# Mutating a helical minibinder against SdhE

The starting design is a 63-residue minibinder that lays two helices against the FAD assembly factor SdhE from Hyphomicrobiales. Nothing here was measured: the structures and the effects of the mutations are all computed predictions.

Target sequence: MTGLNRTSDGLDSRRKRILFRSWHRGTKEMDLLLGGYVEARIGDLEDAELDRLEHLMDAADADLLDWLTGRKPVPTEYDTDIFHAVSDFHNRDQTTN

Starting binder: MSKKEKIRKAENNIRILENLIKLLIRHGKKHGGSIKETIEDTKETKEWIGETKARIEKIKASN

The two are predicted to dock like this:
């Protein structure tokens, strides 16, 4: 066992900080949407992907929620592979994957 | 953007909102929340689903 599971066990300091911040953003909706994604993927993301994830996490929760739910278009600055990965994570059919 | 693509994007938004409702319900159960609190927690999200469904119907009817 590498020690990688859905908790912070075995993660470096950067990944531990990202995981903690994803679950403690201050809005229940974004804690659940972002925290769920980050917990599932944080162990597998490369440094460049972490850079884009941290950048996305700098956006305000109200904006993130509006972008993910389609109330506002995502700005070009945040229209990244990580944004779409978060969106796809919550848009997938759980019965086949 | 085409009519078909607008509908598809709106349908994707609904799927995300539906998943968020499931997450909010699960969260309430895990943390001892009442049924009343869960209804309040999901109220806005349910309203957004309704608004998005209405937008889809308007797009379909715009021919």
């Amino acid at each position: 066992m590498t020690g990688l599971n859905r908790t912070s066990d075995g993660l470096d300091s950067r990944r531990k900080r990202i995981l903690f911040r994803s679950w403690h953003r201050g809005t229940k909706e974004m804690d659940l949407l972002l925290g769920g994604y980050v917990e599932a993927r944080i162990g597998d993301l490369e440094d460049a992907e972490l850079d884009r994830l941290e950048h996305l996490m700098d956006a305000a929760d109200a904006d993130l929620l509006d972008w993910l739910t389609g109330r506002k278009p995502v700005p070009t600055e945040y229209d990244t592979d990580i944004f779409h990965a978060v969106s796809d994570f919550h848009n997938r059919d759980q019965t086949t994957n | 953007m085409s009519k078909k693509e607008k509908i598809r994007k709106a349908e994707n938004n609904i799927r995300i909102l539906e998943n968020l409702i499931k997450l909010l319900i699960r969260h309430g159960k895990k943390h001892g929340g009442s049924i009343k609190e869960t209804i309040e927690d999901t109220k806005e999200t349910k309203e957004w689903i309704g608004e998005t469904k209405a937008r889809i119907e308007k797009i379909k009817a715009s021919n």

On the binder's first helix, N12, R15, I16 and N19 meet a target patch formed by S87, H90 and N91. Binder N13 and L17 rest on target T69, while L20, L23, L24 and H27 cover the target's K28, E29, L32 and L33. On the second helix, W48 lies against target L65, T69 and R71, and D41 and E51 form salt bridges with target K28 and R71 respectively. Each mutant is made from the best design so far, called the parent, and compared with it.

1. L20N with D41S is predicted to be strongly destabilizing for binding. In the parent, L20 packs against target E29 and L33, and D41 pairs with target K28. The mutant cannot be placed reliably on the target. It gives up both a hydrophobic contact and a charge pair, and either loss could be responsible.

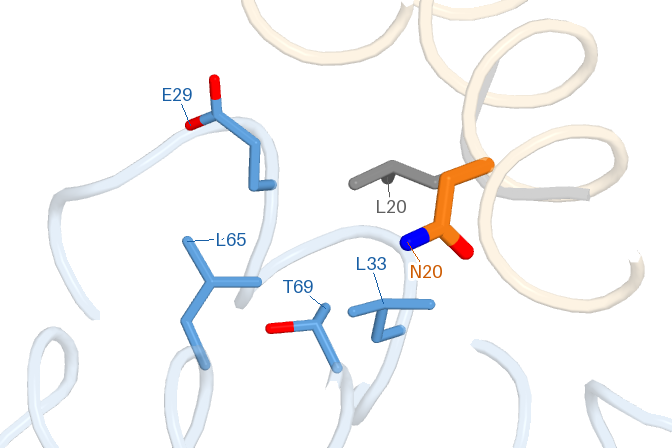
L20N overlaid on the parent's pose, with the old side chain gray, the new one orange, and target E29, L33, L65 and T69 blue. These views use one predicted model apiece and draw its polar contacts as dashes; only those that persist from model to model count as bonds in the text.

2. With L20M and E51G, modelled binding deteriorates sharply. No dependable pose emerges. Methionine is hydrophobic but more flexible than leucine, while glycine removes the salt bridge to target R71 and may loosen the second helix.

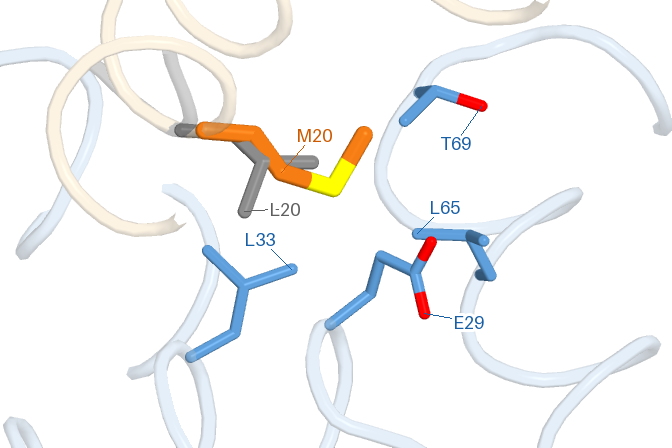
L20M beside target E29, L33, L65 and T69.

3. The L20P and E51D mutant looks like a far worse binder than the parent in the prediction. Its position on the target is again uncertain. Proline probably distorts the first helix, and aspartate keeps its charge but has less reach toward target R71.

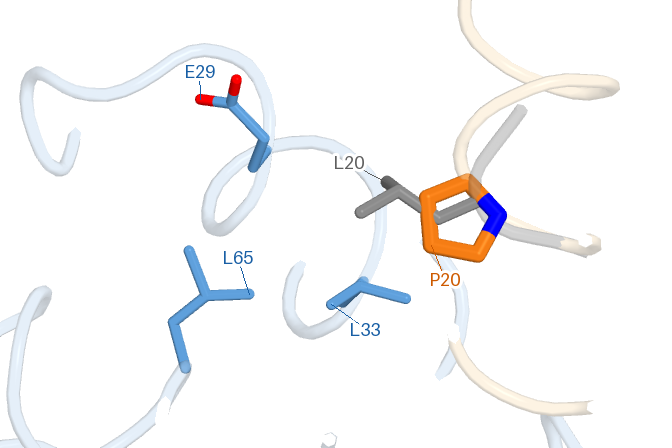
L20P overlaid on the parent's pose, near target E29, L33 and L65.

4. I16V is likely a wash, and the parent stays. Isoleucine spans target S87, H90 and N91, whereas the smaller valine reaches only H90. Elsewhere, binder N13 picks up a contact with target G70, which may offset the loss.

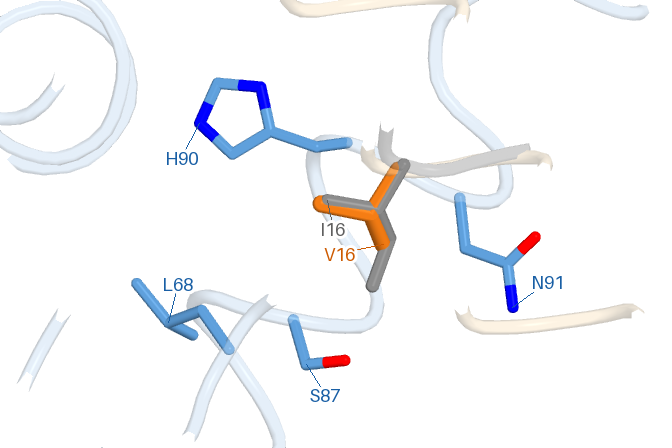
I16V with target L68, S87, H90 and N91.

5. Following N12G, predicted binding is enhanced, and this mutant becomes the parent. Asparagine rests against target N91, which glycine only grazes. The contacts do not explain the gain, though removing the side chain may let its neighbors on the first helix settle more comfortably.

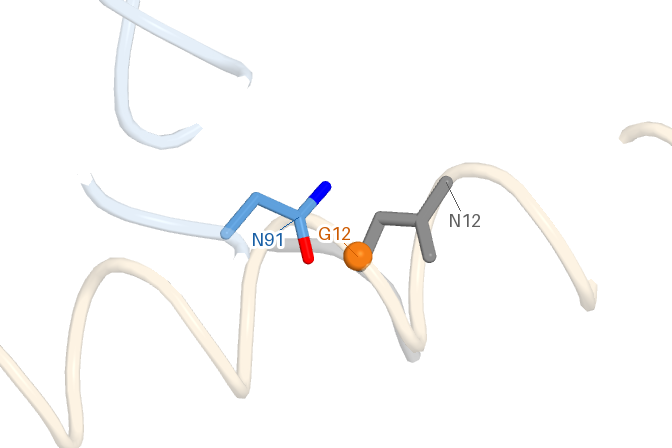
N12G next to target N91.

6. R15W is expected to lower affinity greatly. Arginine hydrogen-bonds to target N91 and lies against N91 and D93, while tryptophan leans on target R92 instead. The bulky ring seems unable to replace that polar link.

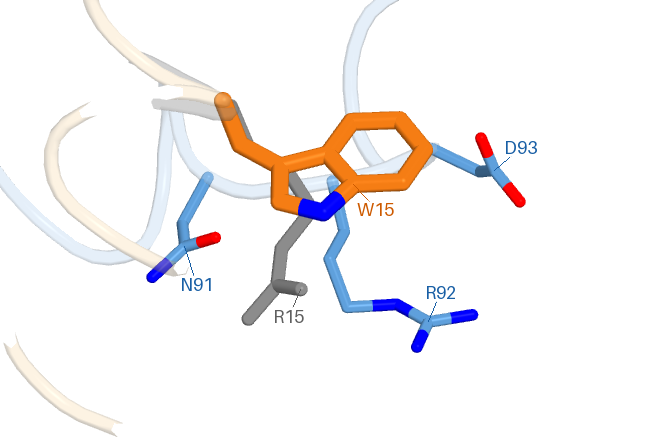
R15W with target N91, R92 and D93.

7. For L23M with W48E, the computed verdict is heavily destabilizing for binding. The parent's L23 touches target L32, and W48 covers target L65, T69 and R71, but the mutant finds no convincing placement. A charge near the hydrophobic L65 could be costly, as could a poorer fit against L32.

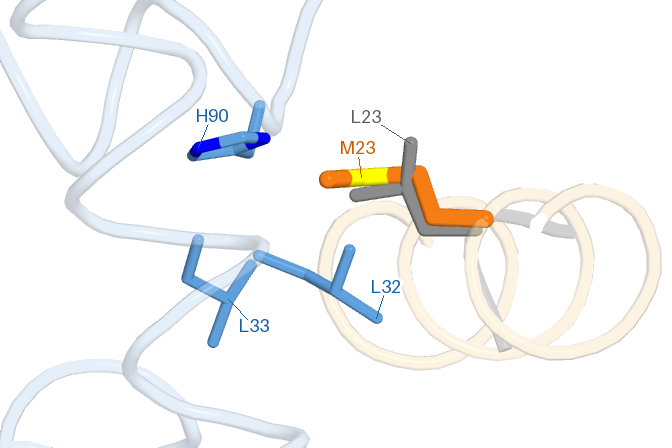
L23M near target L32, L33 and H90.

8. With N13Y, predicted binding improves, and the mutation joins N12G in the parent. Asparagine touches only target T69, while tyrosine extends across L68, T69 and G70. Its broad ring probably suits this surface, where a target helix ends and turns into a loop.

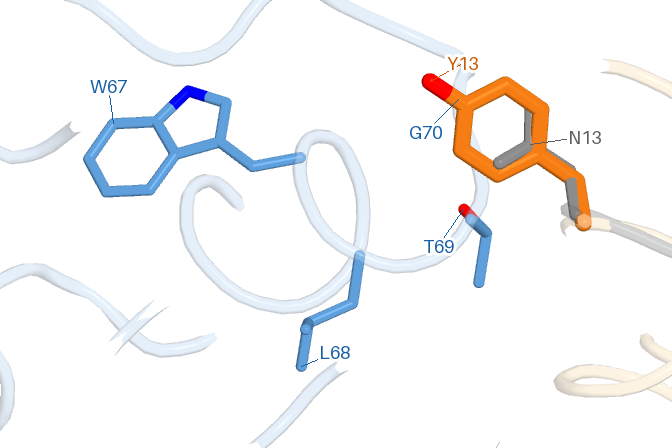
N13Y with target W67, L68, T69 and G70.

9. The L24V mutant is modelled as a much worse binder than the parent. Leucine sits against target K28 and L32, which valine hardly reaches, and binder H27 also loses its contact with K28. Hydrophobic character alone appears insufficient here without the length to reach the target.

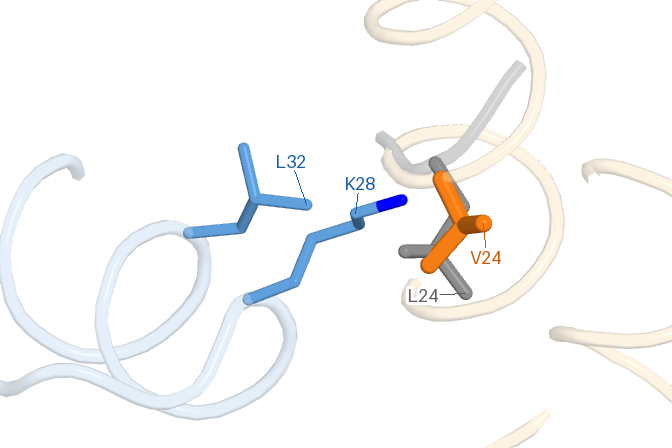
L24V beside target K28 and L32.

10. W48M probably makes no difference and is not kept. Methionine retains the contacts with target T69 and R71 but drops L65. Meanwhile binder N19 gains a contact with target Q94, and binder E44 forms a salt bridge with R71, possibly compensating.

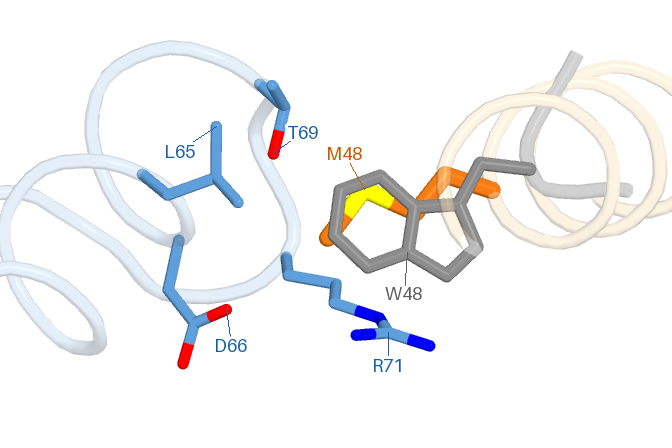
W48M with target L65, D66, T69 and R71.

11. After W48A, computed binding is essentially unaltered, so the parent stands. Alanine gives up the packing on target L65 and T69 and only brushes R71. For all the surface it covers, the tryptophan apparently contributes little.

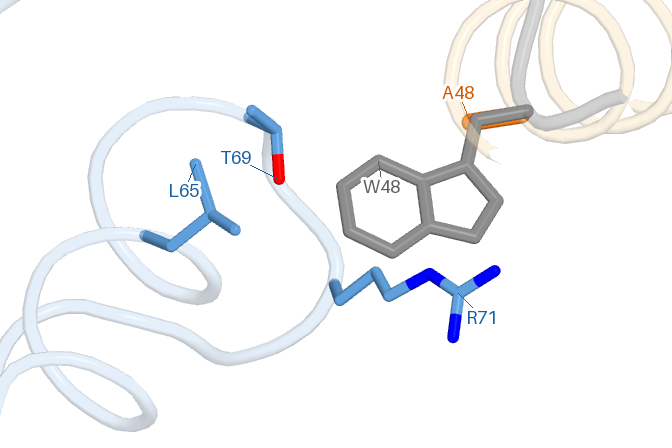
W48A near target L65, T69 and R71.

12. R15N is expected to leave affinity intact, and the parent keeps its arginine. Asparagine loses the hydrogen bond to the backbone of target N91, but still hydrogen-bonds to that residue and also touches target Q94. Set beside R15W, this suggests that a polar link to N91 matters more than positive charge.

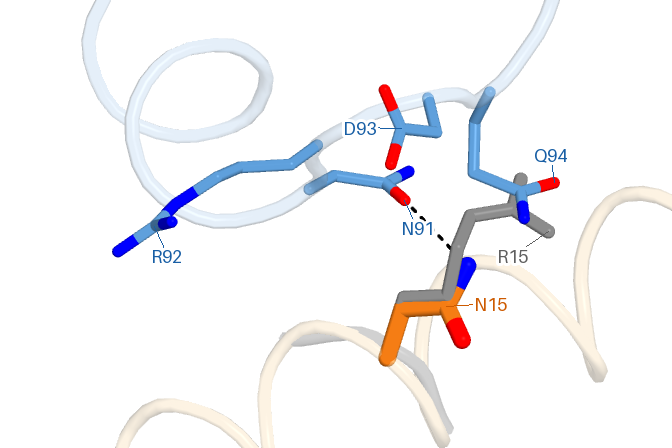
R15N with target N91, R92, D93 and Q94.

13. Y13T with D41N is predicted to destabilize binding severely. The mutant has no trustworthy pose. Threonine lacks the ring that covers target L68, T69 and G70, and asparagine lacks the charge that pairs with target K28, so both mutations may share the blame.

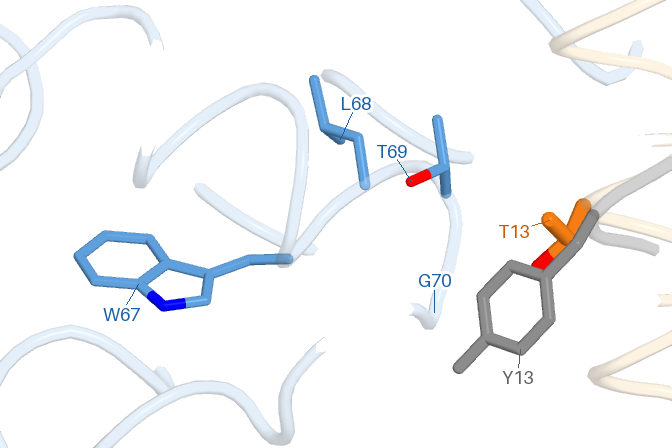
Y13T beside target W67, L68, T69 and G70.

14. With W48S, modelled binding persists about unchanged, and the parent is retained. Serine makes only a glancing contact with target R71 and none with L65 or T69. Even a small polar residue seems acceptable at this spot on the second helix.

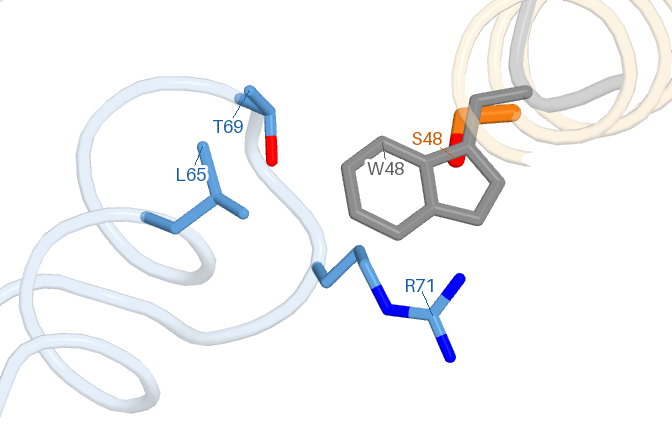
W48S with target L65, T69 and R71.

15. The L20I and L24I mutant comes out as a far weaker predicted binder. The parent's leucines cover target K28, E29, L32 and L33, but with isoleucines the binder cannot be placed with confidence. Isoleucine matches leucine in size and branches closer to the backbone, so shape probably matters at one or both positions.

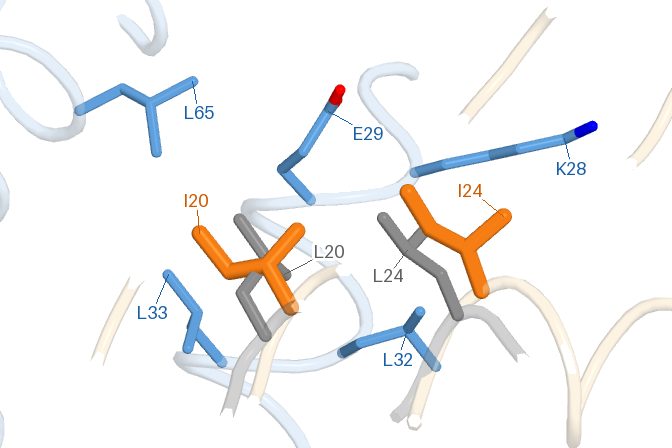
L20I and L24I with target K28, E29, L32, L33 and L65.

16. E44R with T45A is likely an improvement, and both mutations enter the parent. Binder E44 sits close to the like-charged target E29, and arginine turns that pairing into a salt bridge. Position 45 makes no lasting target contact before or after. Binder E37 also gains a salt bridge with target K28 and binder T52 a hydrogen bond to target R71, while L24 slips off K28. The charge reversal is the more plausible cause, but neither mutation is tested alone.

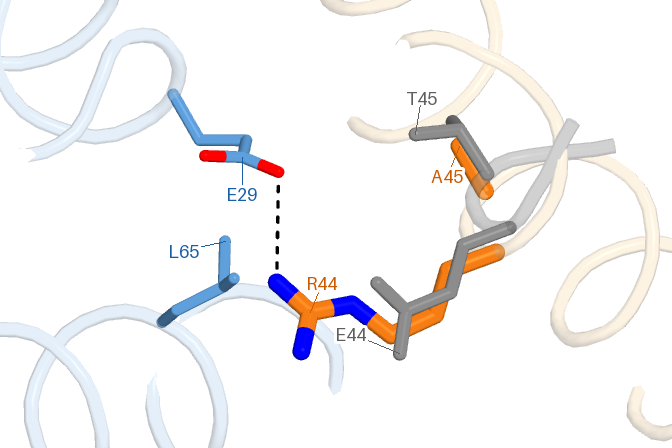
E44R and T45A near target E29 and L65.

17. Following E37W, predicted binding is reduced. Glutamate forms a salt bridge with target K28, whereas tryptophan finds no stable partner on the target. That charge pair on the second helix therefore seems to contribute.

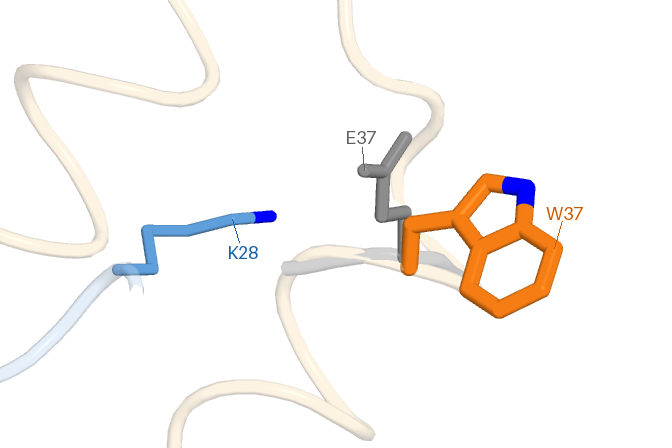
E37W next to target K28.

18. Y13A is expected to lower affinity substantially. Alanine keeps the contact with target T69 but loses L68 and G70, and the hydrogen bond from binder T52 to target R71 disappears too. The tyrosine ring may help seat the whole binder as well as covering its own patch.

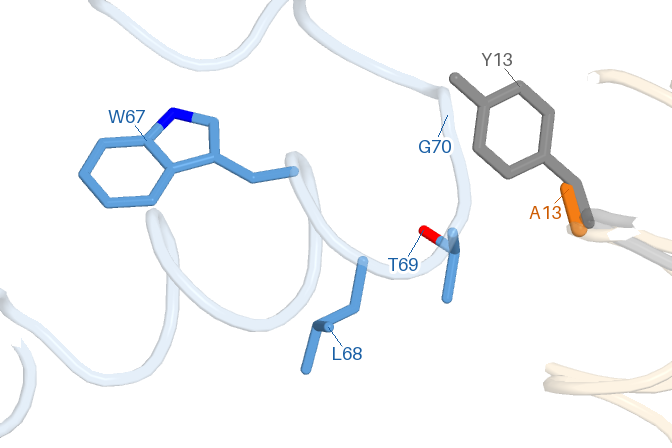
Y13A with target W67, L68, T69 and G70.

The best design overall is mutant 16, which carries N12G, N13Y, E44R and T45A. It is predicted to bind far better than the start, with a confidently modelled interface.

Final binder: MSKKEKIRKAEGYIRILENLIKLLIRHGKKHGGSIKETIEDTKRAKEWIGETKARIEKIKASN

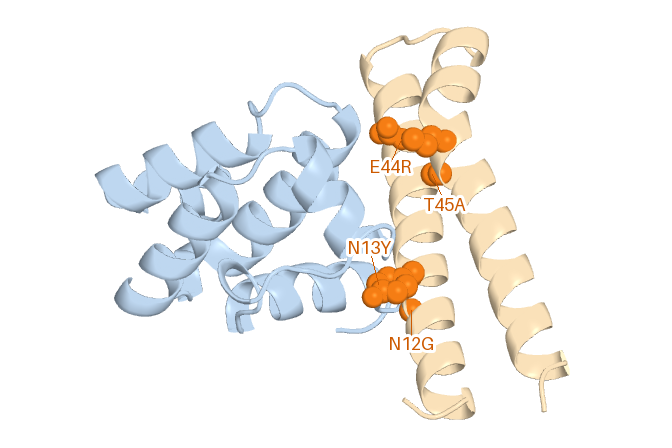
The final complex, with the target pale blue, the binder pale orange, and side chains that differ from the start as orange spheres.

So what does SdhE want from a binder? On the first helix, the predictions favor well-fitted packing: a tyrosine at 13 spread over target L68, T69 and G70, and a leucine at 24 reaching target L32. Leucine at 20, against target E29 and L33, also looks important, although it is only ever mutated alongside another residue. Position 15 does best with a side chain that hydrogen-bonds to target N91, either arginine or asparagine. Glycine is preferred to asparagine at 12, and position 16 accepts isoleucine or valine.

On the second helix, the predictions favor complementary charges: acidic residues at 37 and 41 facing target K28, arginine at 44 facing target E29, and glutamate at 51 facing target R71. Of these, only position 37 is tested in isolation. Position 48 is permissive, taking methionine, alanine or serine about as well as tryptophan.

The predictions argue against shrinking the side chains at 13 or 24, and against replacing the polar contacts at 15 or 37 with tryptophan. With less certainty, since the evidence comes from double mutants, they also discourage replacing L20, removing the charge at 41, and combining methionine at 23 with glutamate at 48.